Designing an antibody Fv against the copper chaperone CopZ

The site on CopZ from Pedobacter cryoconitis mixes lysines and arginines with leucines and tyrosines, spread over helices and loops. A binder must cover nonpolar surface without burying charged or polar groups unpartnered. All structures and binding outcomes here are computed, not measured.

Target: MKMLGLEISNLKDGYCISTVTLSVLNTPGAYLIAVLPGIMVISYEPLLTSVEKIMRAVTRLGYKIKKIVQ

Starting Fv: VH: EVKLVESGGGLVKPGGSLKLSCAASGFTIGYYVMSWVRQTADKRLEWVASIGIPGSTAYSGSVKGRFTISRDIARNILYLQMSSLRSEDTAMYYCARDSILKFGMDYWGQGTLVTVSA VL: DVVVTQTPLSLPVSLGDQASISCRSSQSLDDEYDPSGLEWYLQKPGQSPKLLIYKVSDRASGVPDRFSGSGSGTDFTLKISRVEAEDLGVYYCFQYNFPNSTFGGGTKLEIK

Here is the predicted structure of the unmutated complex.
Amino acid sequence: MKMLGLEISNLKDGYCISTVTLSVLNTPGAYLIAVLPGIMVISYEPLLTSVEKIMRAVTRLGYKIKKIVQ
Amino acid sequence: EVKLVESGGGLVKPGGSLKLSCAASGFTIGYYVMSWVRQTADKRLEWVASIGIPGSTAYSGSVKGRFTISRDIARNILYLQMSSLRSEDTAMYYCARDSILKFGMDYWGQGTLVTVSA
Amino acid sequence: DVVVTQTPLSLPVSLGDQASISCRSSQSLDDEYDPSGLEWYLQKPGQSPKLLIYKVSDRASGVPDRFSGSGSGTDFTLKISRVEAEDLGVYYCFQYNFPNSTFGGGTKLEIK
């Protein structure tokens, strides 16, 4: 399991957080550790998914990732 | 039942403006990427614009600077403000919903016709 | 911008035949981020387009298993194993990439 932090533009109300959360959780092998305004912390299994797939789960909805921390 | 109904099409002269509406029912538009797609008389489909869940917008190069996509989440309506219209903008305009779980535009309206003619 | 090109432009078939439609993109859709942005739509006469295939190969709800999608990189194919009358219409491939998306030019499937 590896850790991934994402700083995400406009992730600040409950609806935005809920939609991004659902998209990330629909990625096999990805698990949410923490969700804060504009920030997601994700644990993932590298054999099942990748940073790139998790990032696409966010960006395909129209959000922009400002910063990645591992 | 998911339903999308476009309106506001009509005849307009070049250089004119027109605002299209898409009334949505059966879902909340704020939870989806929403798009406008147009079809010209030769049956070609062209993606026009999309609005992301956070309200970010994207436009095809052919309409950027002239068209504005927007939405009223409380009324569940998607809009397309068209300005500086050209004959090439003549098309049937569809609104479409993009699914957050299963990618793809899974529901489309019936379309509204825009004719740009001198 | 990515351009997607469909061939053939017209595909006359007999009922029961297999049909194959090609979609080629000007840039690889397998870049390091996501090949899942290739979709297929069918527009039957007098109707709005309907989603058939998403993520290259996944059938949308209610789409019969005689439809299959495949491909990677720049080359993608839609196959219909046994054409039925309800399958007639214009097929479009679509490359989805927020914020840039592109339709192919269309392929008309019609009876000889």
């Amino acid at each position: 399991m590896k850790m991934l932090g994402l700083e995400i533009s406009n992730l600040k109300d409950g609806y935005c957080i809920s939609t991004v959360t659902l998209s990330v959780l629909n990625t096999p092998g990805a698990y949410l550790i923490a969700v804060l305004p504009g920030i997601m912390v994700i644990s993932y299994e590298p054999l099942l998914t990748s940073v790139e797939k998790i990032m696409r789960a966010v960006t395909r909805l129209g959000y922009k990732i400002k910063k990645i921390v591992q | 039942e998911v339903k999308l109904v476009e309106s506001g099409g009509g005849l307009v002269k070049p250089g004119g403006s027109l605002k299209l509406s898409c009334a949505a029912s059966g879902f909340t538009i704020g939870y989806y990427v929403m798009s406008w797609v147009r079809q010209t008389a030769d049956k070609r489909l062209e993606w026009v614009a999309s609005i992301g869940i956070p309200g970010s917008t994207a436009y095809s190069g052919s309409v950027k600077g002239r068209f504005t996509i927007s939405r009223d989440i409380a009324r569940n309506i998607l809009y397309l403000q068209m300005s500086s219209l050209r004959s090439e903008d003549t098309a049937m305009y569809y609104c479409a919903r993009d699914s957050i779980l299963k990618f793809g535009m899974d529901y489309w309206g019936q379309g509204t016709l825009v004719t740009v003619s001198a | 911008d990515v351009v997607v090109t469909q061939t053939p432009l017209s595909l006359p078939v007999s009922l029961g035949d297999q049909a194959s439609i090609s979609c080629r993109s000007s840039q690889s859709l397998d870049d390091e981020y996501d090949p899942s942005g290739l979709e297929w739509y069918l527009q039957k006469p007098g109707q709005s387009p309907k989603l058939l295939i998403y993520k290259v190969s996944d059938r949308a709800s209610g789409v019969p298993d005689r439809f299959s999608g495949s491909g990677s990189g720049t080359d993608f194919t839609l196959k219909i194993s046994r054409v039925e009358a309800e399958d007639l219409g214009v097929y479009y491939c679509f490359q989805y990439n927020f914020p840039n998306s592109t339709f192919g030019g269309g392929t008309k499937l019609e009876i000889k």

Numbering is sequential along each chain. Binder residues are marked heavy or light, and all others belong to the target. Initially, the heavy chain covers Y15, T19, L22, N26 and the stretch from R60 to Y63, while the light chain reaches R56, R60 and G62. Each round modifies the reference, the best design so far.

Round 1. With light E32G, Y33P, S36E and Y96F in place, the binder is predicted to outperform the reference. Light P33 packs against L48 and T49, where tyrosine only grazed R56, and light G32 brushes S50 and K53. Light E36 gains a salt bridge to K53. Light F96, lacking a hydroxyl, trades a hydrogen bond to the R60 backbone for packing on that residue. Salt bridges also appear from heavy D98 to R60 and light D31 to R56. Charge pairing plausibly helps, though no single change can be credited. All four carry forward.

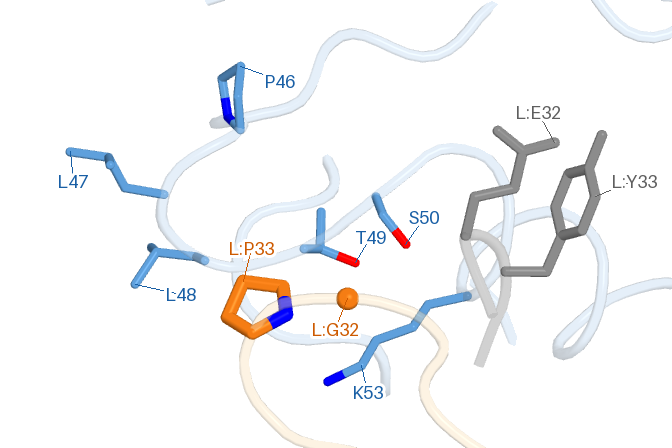
Light Y33P and E32G near target L48, T49, S50 and K53, with the old binder overlaid on the new pose, old side chains gray, new ones orange and target residues blue. Each close-up shows one of several predicted models, with close polar atoms joined by dashes; only those that persist from model to model count as bonds in the text.

Round 2. The predicted verdict on heavy S56N is reduced binding. Both serine and asparagine hydrogen-bond to the G62 backbone, so the contacts do not explain the loss, although the larger amide may fit less comfortably. Serine stays.

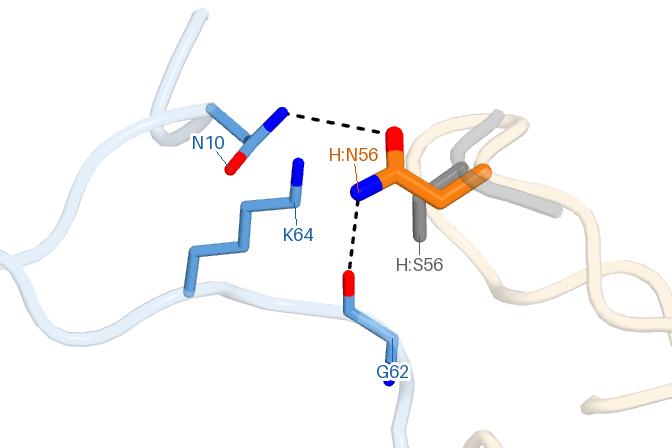
Heavy S56N with target N10, G62 and K64.

Round 3. Relative to the reference, light P99E seems in the model to favor complex formation. Neither residue makes a steady target contact. A freer loop or longer-range attraction to nearby K64 could contribute, but both are conjecture. The glutamate is kept.

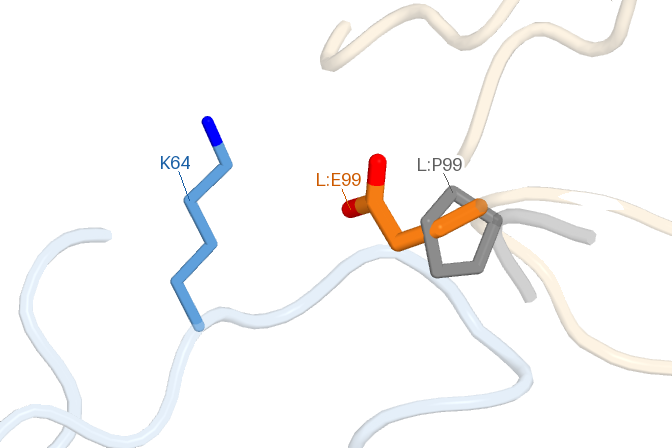
Light P99E with target K64.

Round 4. Carrying heavy I53W and S99Y with light G32F and F98Q, the binder is expected to fall far below the reference. No reliable pose emerges. In the reference, heavy I53 packs among Y15, T19, L61 and Y63, where tryptophan may be too large, and light F98 lies against R60 and G62. The other two changes put rings at small, marginal contacts. The set is discarded.

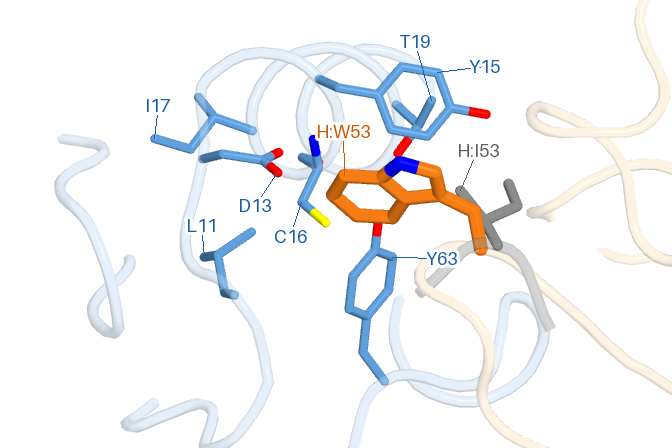
Heavy I53W, overlaid on the earlier pose, with target Y15, T19 and Y63.

Round 5. For light E36Y and F98N, the computed verdict is greatly reduced binding. Light Y36 still packs on K53 but cannot form the salt bridge, and light N98 contacts T59 instead of R60 and G62. Losing the charge pair, the aromatic cover or both probably accounts for the drop. Neither change is kept.

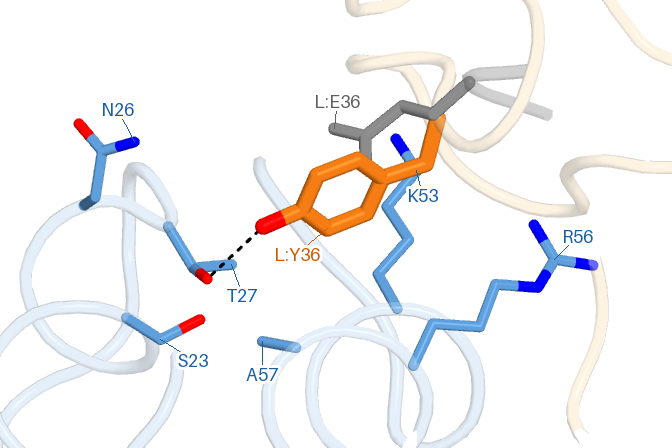
Light E36Y with target K53, R56 and A57.

Round 6. Heavy Y31E and G52S with light G32L and E36R appear in the model to strongly disfavor complex formation. The complex cannot be placed with confidence. Light R36 would set a positive charge beside K53, heavy E31 removes the ring that packed on Y15 and T19, and both glycines gain side chains close to the target. These effects cannot be separated, and the reference stands.

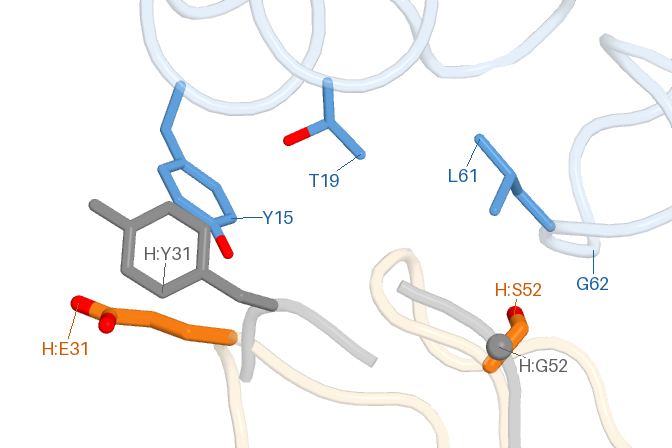
Heavy Y31E and G52S with target Y15, T19, L61 and G62.

Round 7. With heavy S56F and F103S and light G32F, the binder is predicted to underperform the reference by a wide margin. Its pose is again unresolved. The changes remove the hydroxyl that bonds to G62 and the ring that packs on R60, while adding bulk beside S50. Any of these could matter, and none is retained.

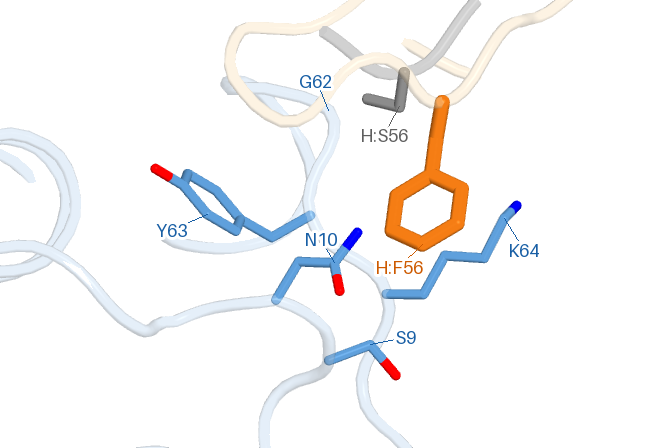
Heavy S56F with target N10, G62 and K64.

Round 8. The modelled verdict on heavy G30S and Y31G with light D58N is improved binding. Both heavy positions keep their backbone hydrogen bonds to Y15, although tyrosine's packing on Y15 and T19 is lost. Light 58 remains out of contact, and light P33 gains a backbone hydrogen bond to K53. The ring is evidently dispensable here, but the source of the gain is uncertain. All three carry forward.

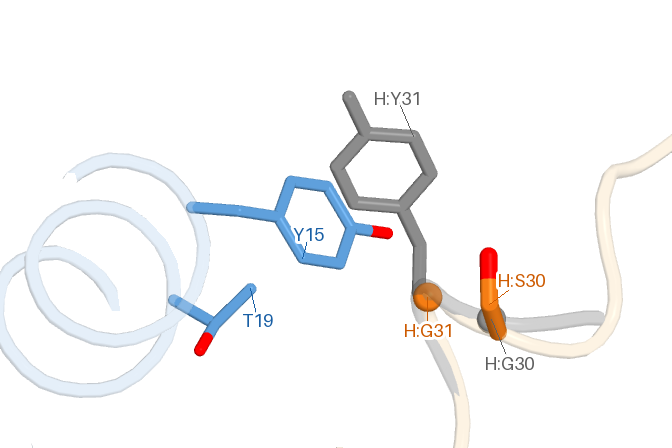
Heavy Y31G and G30S with target Y15 and T19.

Round 9. Against this reference, heavy S30G and S56T with light L29E and P33Y are predicted to disfavor complex formation. The heavy positions preserve their hydrogen bonds, with threonine adding packing on G62, and light 29 loses only a glancing contact with R56. Light Y33, however, loses proline's hold on L47, L48, T49 and K53. Light D31 also lets go of S50, K53 and R56, though light D34 now packs on R56. This suggests a rearranged light-chain loop. The set is dropped.

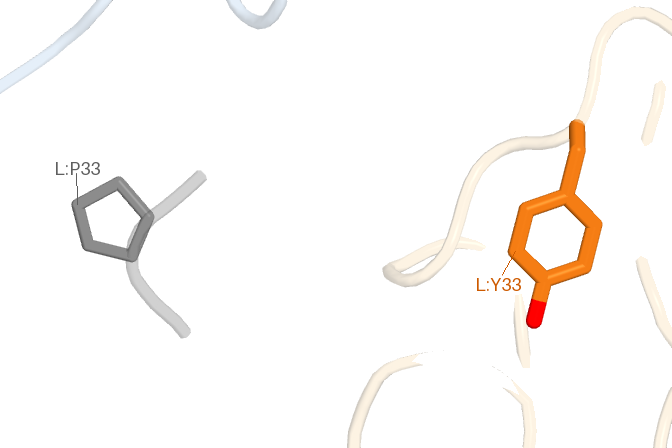
Light P33Y, with the old binder overlaid on the new pose and no target residue near enough to draw.

Round 10. With heavy D98S and F103V and light P33L and E36R, the binder is expected to perform far worse than the reference. The salt bridges from heavy 98 to R60 and light 36 to K53 vanish. Heavy V103 reaches R60 but no longer R56, and light L33 makes no steady contact, suggesting that nonpolar character alone cannot replace proline. The reference is unchanged.

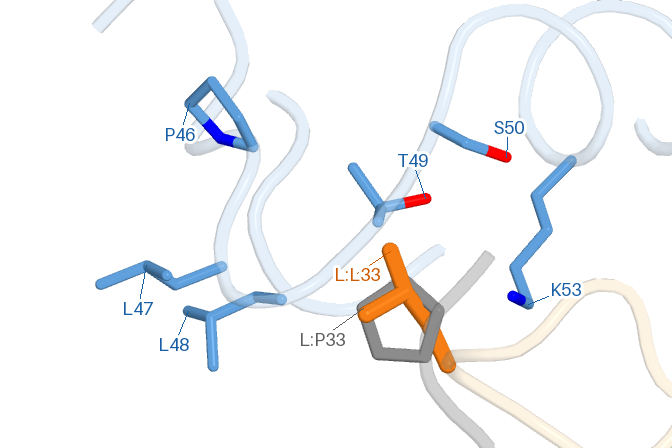
Light P33L with target L47, L48, T49 and K53.

Round 11. The predicted verdict on heavy G52N, S56M and I100N with light E99D is sharply reduced binding. No dependable pose is found. Heavy N52 may crowd L61 and G62, heavy M56 lacks serine's hydroxyl, and heavy N100 replaces nonpolar packing on L61 with an amide. Light D99 shortens a side chain that just reached K64. All are discarded.

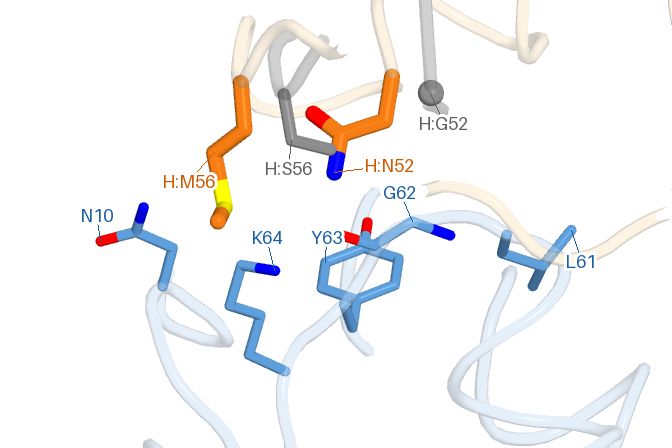
Heavy S56M and G52N with target L61, G62 and K64.

Round 12. Relative to the reference, heavy I100M and light N97D seem computationally to favor complex formation. Methionine packs on L61 as isoleucine did, and light 97 has no steady contact before or after. A more flexible nonpolar side chain or extra negative charge near a basic surface might help, but the contacts do not settle this. Both carry forward.

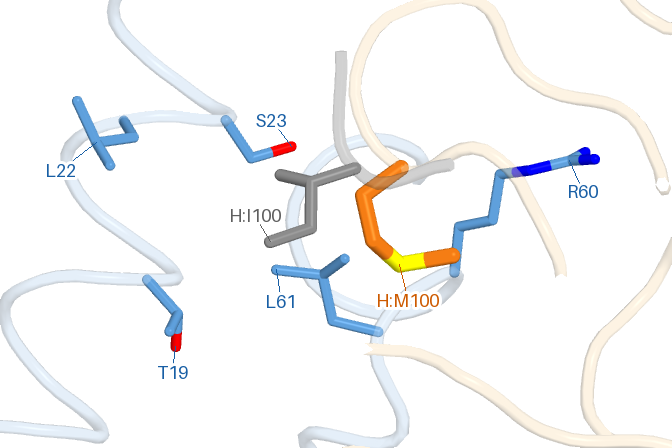
Heavy I100M with target T19, L22, R60 and L61.

Round 13. With heavy I53T and G104E and light F98Y, the binder is predicted to trail the reference badly. The model yields no trustworthy pose. Threonine offers less nonpolar surface where heavy I53 met T19 and L61, heavy E104 may lack room beside R60, and light Y98 adds a hydroxyl to the ring against G62. None is adopted.

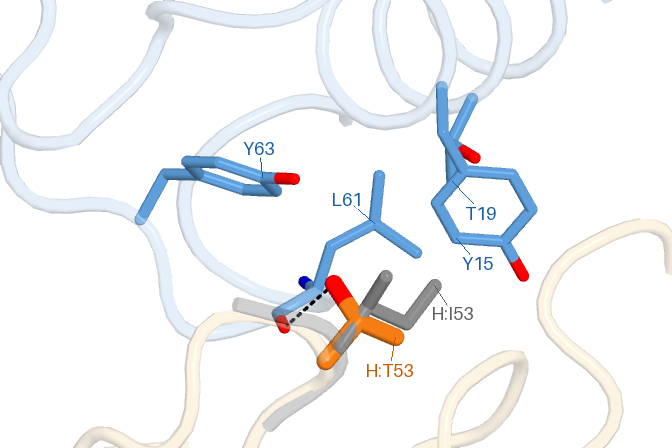
Heavy I53T with target Y15, T19, L61 and Y63.

Round 14. For light D34F, E39R, F96I and F98Y, the computed verdict is much weaker binding. The pose is again undetermined. Light E39 formed a salt bridge with R60, which arginine would likely repel. The other changes alter residues that hydrogen-bonded to K53 through the backbone (light D34) or packed on R60 (light F96) and G62 (light F98). The reference stands.

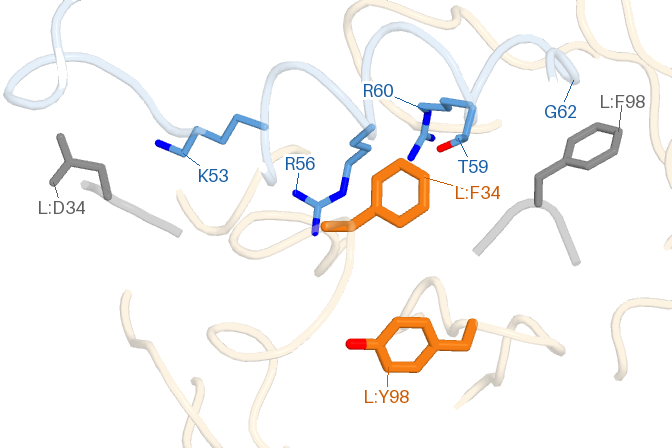
Light F98Y and D34F, overlaid on the earlier pose, with target K53, R56, R60 and G62.

Round 15. Light P33Y and E36S are predicted to strongly disfavor complex formation. These reversions to starting residues leave light Y33 skimming L48 and K53 and remove the salt bridge to K53. As in round 9, light D31 loses its bonds to S50 and R56, supporting the inference that proline helps position this loop. Neither is kept.

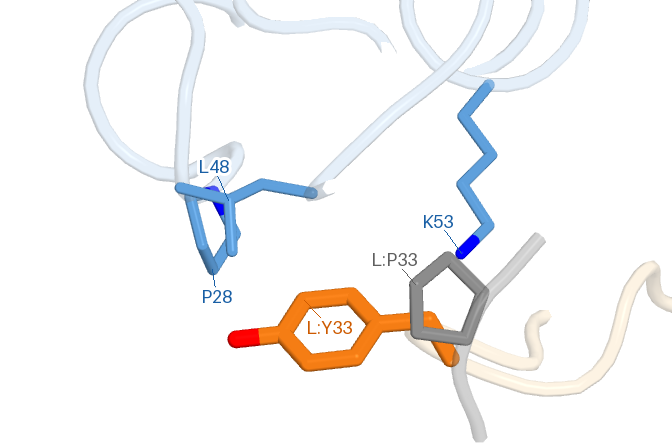
Light P33Y, with the old binder overlaid on the new pose, near target P28, L48 and K53.

Round 16. With heavy V33I and F103Y in place, the binder is expected to roughly match the reference. Heavy I33 reaches R60 as well as L61, and heavy Y103 preserves packing on R56 and R60. Heavy S99 gains a backbone hydrogen bond to R60, but light E39 loses its salt bridge there. These shifts may offset each other, and the reference is retained.

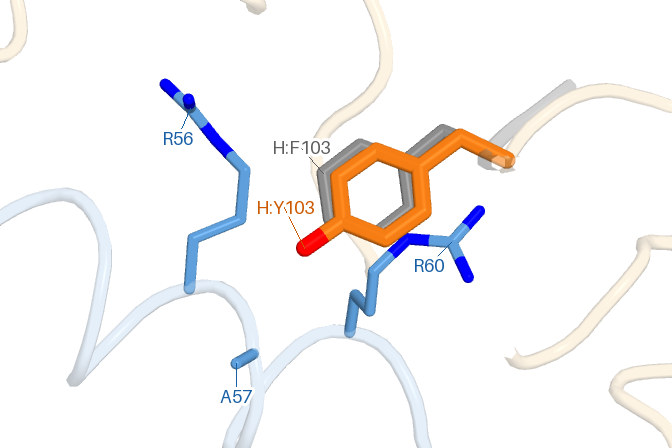
Heavy F103Y with target R56, A57 and R60.

The best design is that of round 12, predicted to bind far better than the start, with a confidently modelled interface. It carries heavy G30S, Y31G and I100M, and light E32G, Y33P, S36E, D58N, Y96F, N97D and P99E.

Final Fv: VH: EVKLVESGGGLVKPGGSLKLSCAASGFTISGYVMSWVRQTADKRLEWVASIGIPGSTAYSGSVKGRFTISRDIARNILYLQMSSLRSEDTAMYYCARDSMLKFGMDYWGQGTLVTVSA VL: DVVVTQTPLSLPVSLGDQASISCRSSQSLDDGPDPEGLEWYLQKPGQSPKLLIYKVSNRASGVPDRFSGSGSGTDFTLKISRVEAEDLGVYYCFQFDFENSTFGGGTKLEIK

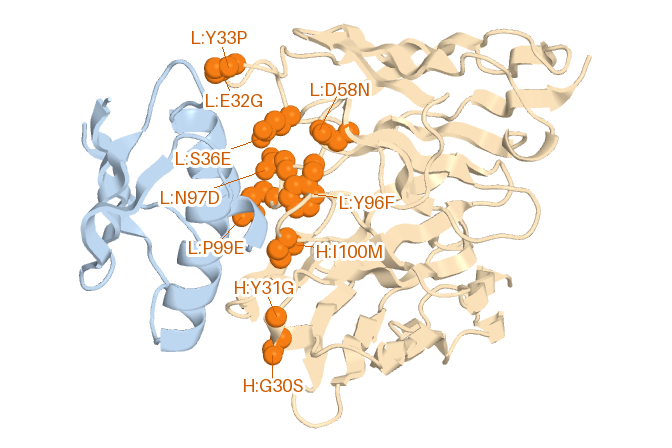
The final complex, with the target pale blue, the binder pale orange and side chains that differ from the start as orange spheres.

The predictions favor acidic partners for the target's basic residues: light E36 for K53, light D31 for R56, and heavy D98 and light E39 for R60. They also favor aromatic cover on R56, R60 and G62 from heavy F103 and light F96 and F98, and nonpolar side chains around L61 at heavy 33, 53 and 100. Proline suits light 33, against L48 and T49, and serine suits heavy 56, at the G62 backbone, while Y15 can be held through backbone alone.

Among individual substitutions, the predictions argue against asparagine at heavy 56. They also disfavor designs that remove or reverse the interface's negative charges, replace light P33, resize heavy I53, or fill the glycines at heavy 52, heavy 104 and light 32, although these changes were only tested in combinations.